# A Nanobody Against the Strands and Helix of a Phage Protein

A tyrosine stands out on one strand of this target, a phage protein, offering both an aromatic ring and a backbone able to form hydrogen bonds. The starting nanobody lays CDR3 along that strand and rests its framework against a nearby helix.

Target: MKQTNEFIVLRENQRGYFLSKFGNKEGVLSIDGTYVNELNCALFIPYENYLNNKKRIKNLAKLLDCEIIKVNAEYTLTHPNGSEVEVIKEVSVIDRIHDVLSSINRQ

Starting nanobody: QVQLVESGGGLVQAGGSLRLSCAASRRDDNLRIMAWFRQAPGKEREFVAKIKWSDGSTTYGDSVKGRFTISRDNAEYLVYLQMDSLKPEDTAVYYCAAVSGIPGRPHIRFTIYWGQGTQVTVSS

Folding the sequences together gives this model.
Amino acid sequence: MKQTNEFIVLRENQRGYFLSKFGNKEGVLSIDGTYVNELNCALFIPYENYLNNKKRIKNLAKLLDCEIIKVNAEYTLTHPNGSEVEVIKEVSVIDRIHDVLSSINRQ
Amino acid sequence: QVQLVESGGGLVQAGGSLRLSCAASRRDDNLRIMAWFRQAPGKEREFVAKIKWSDGSTTYGDSVKGRFTISRDNAEYLVYLQMDSLKPEDTAVYYCAAVSGIPGRPHIRFTIYWGQGTQVTVSS
Repeated sequence: MKQTNEFIVLRENQRGYFLSKFGNKEGVLSIDGTYVNELNCALFIPYENYLNNKKRIKNLAKLLDCEIIKVNAEYTLTHPNGSEVEVIKEVSVIDRIHDVLSSINRQ
Repeated sequence: QVQLVESGGGLVQAGGSLRLSCAASRRDDNLRIMAWFRQAPGKEREFVAKIKWSDGSTTYGDSVKGRFTISRDNAEYLVYLQMDSLKPEDTAVYYCAAVSGIPGRPHIRFTIYWGQGTQVTVSS
């Protein structure tokens, strides 16, 4: 099974490390974070979240002296033996309504 | 814990000038960046200016380029914001920020410190 996703990562300009963790302890005014050398350990921001929070993310990148980088990811999912993985879909509200209406019509 | 203290805010007429100061409570040999942000009532915090501690290079927000100047005193861990040709749109609480890191680690740990802010009001 193949899946594609789009993400944003922040890469600091001095060494090229990626923002990985970012947050603070409750009751502390400072904000702590880490950079990592490996893209796989970076904080991946969903591209839609970036679009909805552009100013905040751009301000953070300016403060941390980071470059904003878009990651286009393609995942190929298999079981460890190489067999295909089935898609599991959540039933939508429209599908549930249609199912109910169909059962009423059988009567 | 490093504390940042802003000073120099106040009331000024449009076209006037103010100089803000930010002092760190203790020496930080791992200081990487000091910056100014501002927040007007009902708006999100906005980047104003930053200075990189390693080489003194500066970056400015588009709305303040040519009017504001960030500068530093390396020895005292002080940063200044000279604000000239002030406009009513510059009215905001101005916050100092510092970014500190630990160089030479497999992971680079960093910390952001924020000041409590100083009010700047520009009357027309």

All structures and outcomes here come from computation rather than measurement. Numbering is sequential along each chain, not by an antibody scheme. Swaps are always in the binder, made on the best design so far and compared with it.

## The strand pairing and neighbouring leucines

Q: Binder I108 contacts target Y17 and Y35. What does I108V do?

A: Predicted affinity holds steady, and the swap is dropped. Valine keeps the backbone bond to target Y35 but loses the packing against both tyrosines, which seems dispensable here.

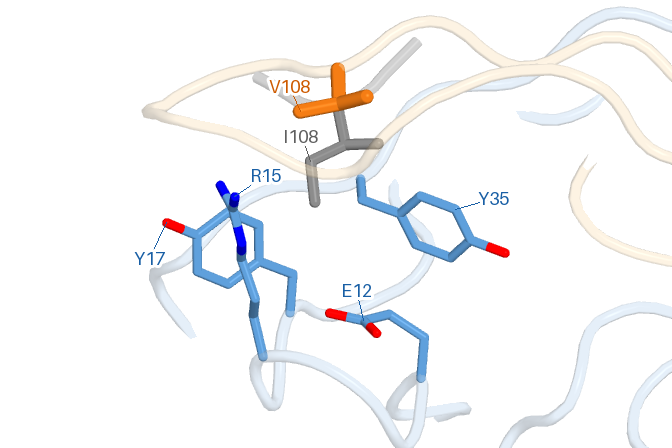
I108V, with the old side chain gray, the new one orange, and target residues including Y17 and Y35 blue. Here and below, any dashes link polar atoms that lie close in one sampled model; the text counts only contacts that most of the models share.

Q: Binder I112 touches target F22, L63 and L64. What if I112L accompanies I108M, beside the tyrosines?

A: Predicted binding is much the same, so neither is kept. Methionine preserves the tyrosine contacts, while leucine trades target L64 for I31, probably an even hydrophobic exchange.

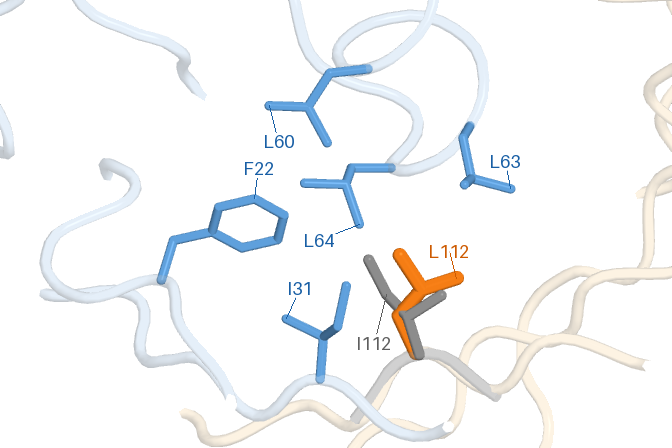
I112L beside target F22, I31, L63 and L64.

Q: And I112L alone, in that same hydrophobic patch?

A: Again predicted affinity hardly moves, and isoleucine stays. The same trade of contacts appears, suggesting that either shape fits.

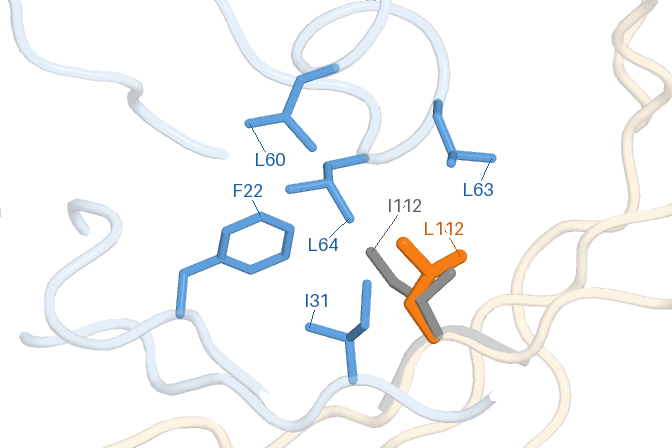
I112L among target F22, I31, L60, L63 and L64.

Q: Binder R109 grazes target G33 and T34. What happens with R109L, plus I108F at the tyrosines and I112K in the hydrophobic patch?

A: Predicted affinity falls sharply, and the set is discarded. The complex cannot be modelled reliably. Burying lysine's charge is a plausible cause, though this trial does not isolate it.

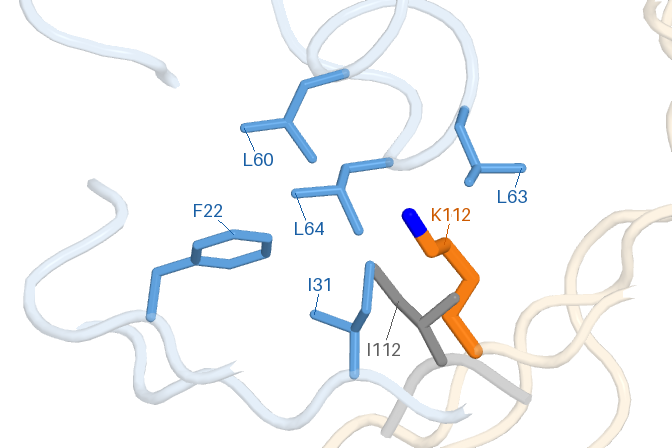
I112K with target F22, I31, L63 and L64.

Q: Binder F110 nestles among target L19, F22, G33, T34, Y35 and L64, and binder I33 also meets L64. How do I33W and F110M fare?

A: They are predicted to weaken binding greatly and are dropped. No dependable structure emerges. Losing the ring may leave the pocket poorly filled, or tryptophan may crowd its edge.

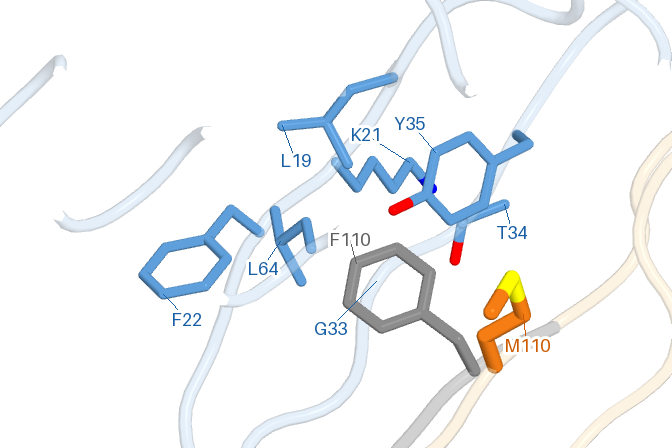
F110M with target L19, F22, Y35 and L64.

Q: Binder V99 rests against target L63 and L64, while binder A35 just reaches L63. What about A35V with V99D?

A: Predicted binding is essentially unchanged, and neither carries forward. Aspartate largely lets go of the leucines, while the new valine meets target L63 and binder W114 gains target L29, S30 and I31. Gains may offset losses.

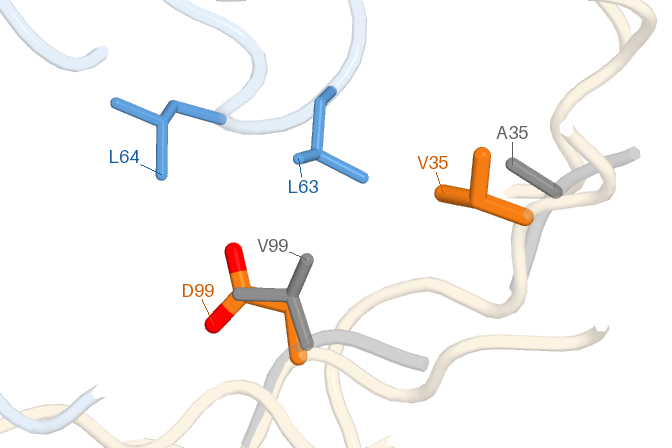
V99D and A35V beside target L63 and L64.

## The middle of CDR3

Q: What does R109P do where arginine skims target G33 and T34?

A: It leaves predicted affinity about level and is not kept. Proline touches just as lightly, and the backbone bond to target Y35 shifts from binder I108 to H107. The arginine apparently contributes little.

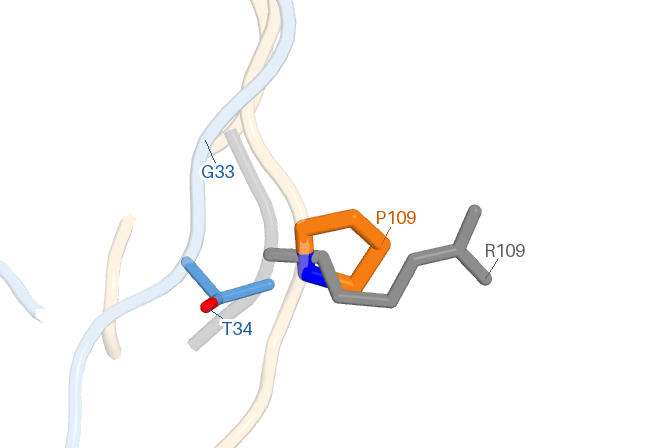
R109P beside target G33 and T34.

Q: Binder H107 contacts target V36. Suppose H107D comes with R109D along the strand and F110Y in the pocket?

A: There is no clear change in predicted binding, so the starting design stands. Binder D107 forms a backbone hydrogen bond with target R15, and D109 bonds to target T34. Tyrosine keeps the pocket contacts except target F22, suggesting that a similar ring can serve.

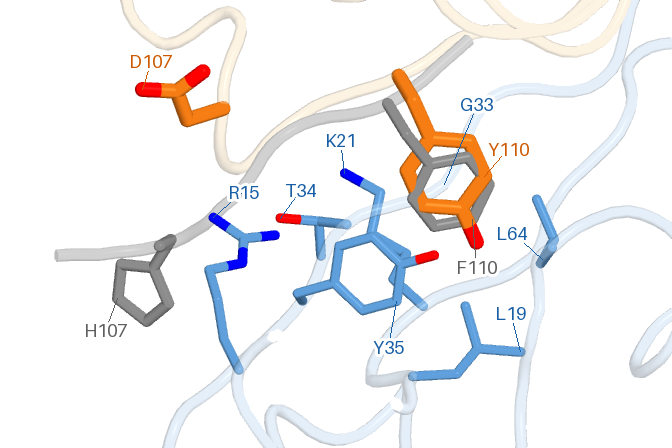
F110Y and H107D with target R15, L19, Y35 and L64.

Q: Binder G104 and P106 brush target R15 and Y17, respectively. What follows from G104W and P106N, with F110S in the pocket?

A: Predicted binding is far weaker, and all are rejected. The binder's placement becomes uncertain. Serine probably leaves the pocket empty, although the other swaps could also distort the loop.

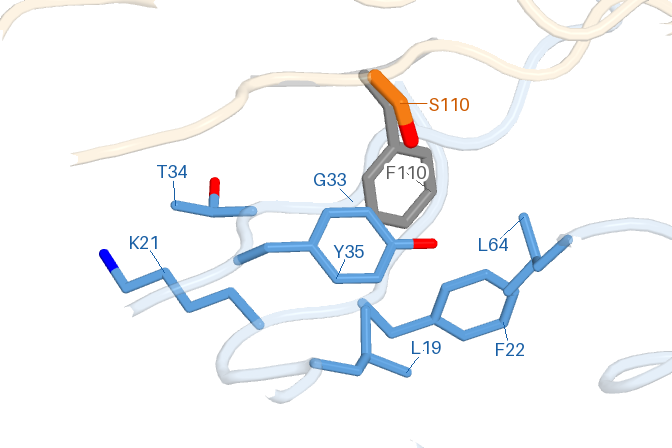
F110S with target L19, F22, Y35 and L64.

Q: Binder F110 and I112 both touch target F22 and L64. How does the design take F110H with I112N?

A: Predicted affinity falls steeply, and the pair is dropped. With no trustworthy arrangement to inspect, the likely explanation is that polar side chains suit this oily surface poorly.

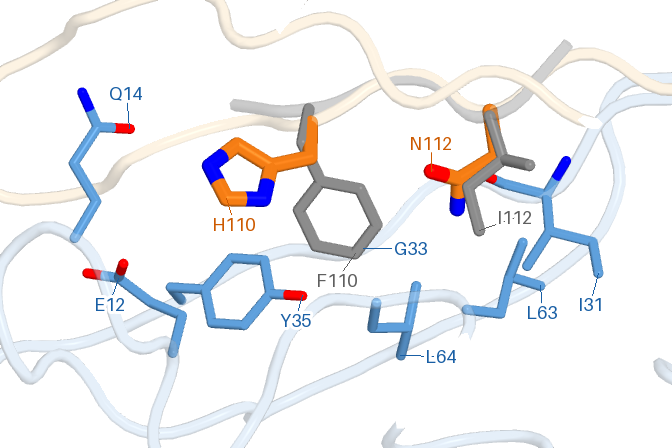
F110H and I112N with target I31, Y35, L63 and L64.

Q: Back at the contact with target V36, what does H107Y do alone?

A: Predicted affinity rises, making this the best design so far. Tyrosine still meets V36, and binder G104 gains a backbone hydrogen bond to target R15, though binder R32 loses its bond to target Q14. The larger ring may settle the loop differently.

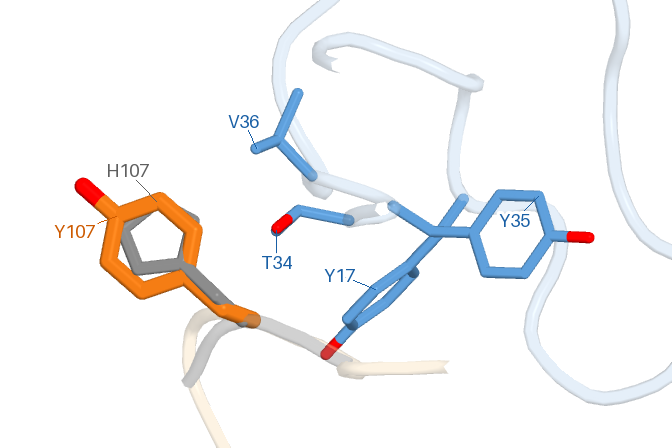
H107Y beside target Y17, T34, Y35 and V36.

## CDR2 and the end of the helix

Q: Binder T59 has no lasting contact with the target. What comes of T59L?

A: It is predicted to strengthen binding and is kept. Leucine makes no consistent contact either, though binder I112 now reaches target I31. The contacts do not readily explain the gain.

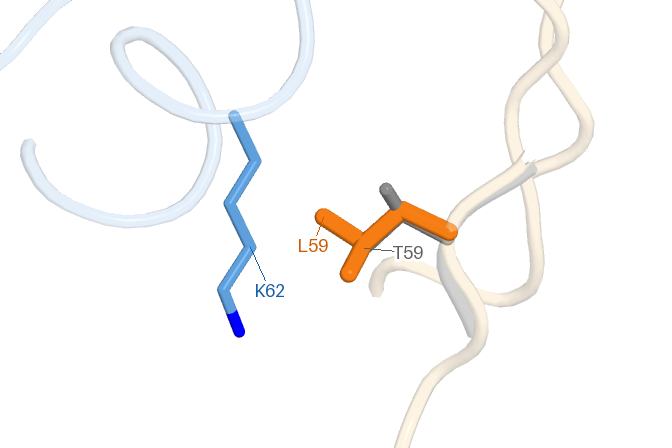
T59L with target K62.

Q: Binder K50 bonds to the backbone of target K62 and forms a salt bridge with target D65. What about K50L, with V99I beside target L63 and L64?

A: Predicted binding is much weaker, so both are discarded. No reliable complex is found. Because position 99 accepts aspartate alongside A35V, the loss of lysine's polar bonds is the likelier cause.

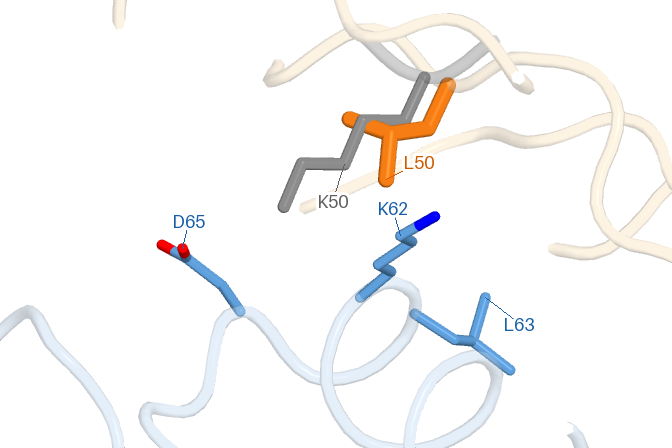
K50L with target K62, L63 and D65.

## The CDR3 turn and the target tyrosines

Q: Binder P106 lightly touches target Y17, V36 and N37, binder T111 bonds to target D32, and binder D55 has no stable partner. What do D55S, P106G and T111S do together?

A: Predicted binding is stronger, and all three carry forward. Serine 111 keeps the D32 bond, and glycine pairs with the backbone of target N37, while binder Y107 releases target V36. Removing proline may free the backbone to pair, but no single swap can be credited.

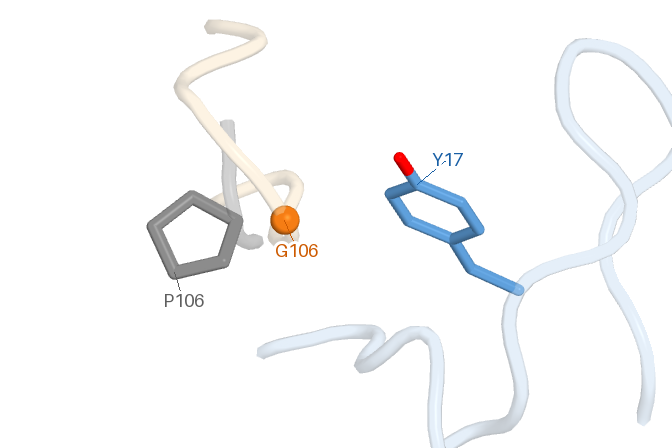
P106G beside target Y17.

Q: Binder I108 now contacts target E12, R15, Y17 and Y35, binder Y107 skims the surface nearby, and binder I112 meets target I31, L63 and L64. What of Y107F, I108K and I112V?

A: Predicted affinity falls a long way, and none is kept. The backbone bonds at 108 and 112 survive, but lysine loses isoleucine's packing, valine packs only against target L63, and phenylalanine finds no regular partner. The combined loss of packing may be responsible.

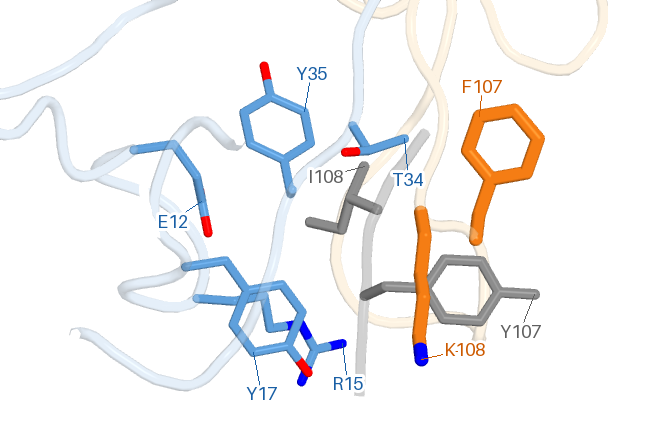
I108K and Y107F with target E12, R15, Y17 and Y35.

Q: Binder R105 makes no sustained contact. What if R105P joins I108W, where isoleucine lies against target E12, R15 and the tyrosines?

A: Predicted affinity rises, and both are adopted. Tryptophan contacts target E12, Q14, Y17 and Y35, hydrogen-bonds to E12 and retains the Y35 backbone bond. Proline grazes target R15 and Y17, and binder Y107 regains target V36. The broad ring with its NH donor plausibly suits this partly polar patch, though proline may also help by stiffening the loop.

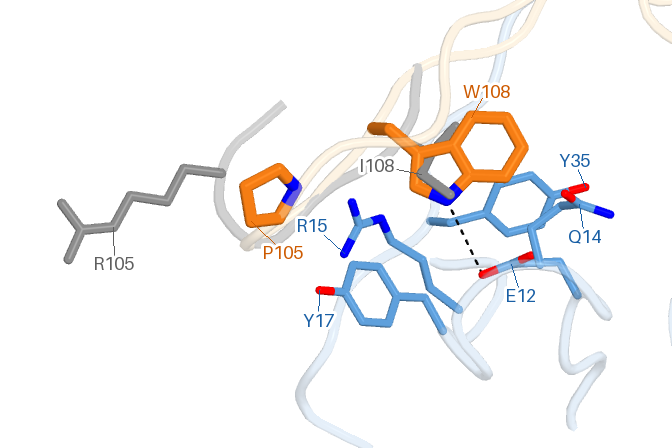
I108W and R105P with target E12, Q14, R15, Y17 and Y35.

## The whole interface

The overall best design carries D55S, T59L, R105P, P106G, H107Y, I108W and T111S. Its interface is modelled with confidence, and its predicted binding is far stronger than the starting design's.

Final nanobody: QVQLVESGGGLVQAGGSLRLSCAASRRDDNLRIMAWFRQAPGKEREFVAKIKWSSGSTLYGDSVKGRFTISRDNAEYLVYLQMDSLKPEDTAVYYCAAVSGIPGPGYWRFSIYWGQGTQVTVSS

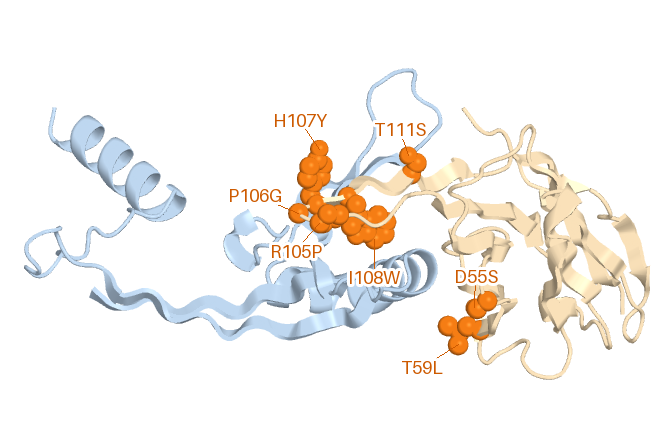
The final complex, with the target pale blue, the binder pale orange and the changed side chains as orange spheres.

The predictions favor a CDR3 whose backbone pairs with target I31, G33, Y35 and N37. Along it they favor phenylalanine or tyrosine at binder position 110, isoleucine or leucine at 112, and tyrosine over histidine at 107. Tryptophan at 108 and glycine at 106 are favored together with their companion swaps, and leucine at 59 for unclear reasons.

At the helix, the favored design keeps binder F37, V99 and W114 against target L63, binder K50 and K52 paired with target D65, and binder E44 with target R56. The changes to avoid, all inferred from combined swaps, are small or polar replacements for the six-membered ring at 110, charged or polar residues at 112, stripping the packing from 108 and 112 at once, and removing the lysine at 50.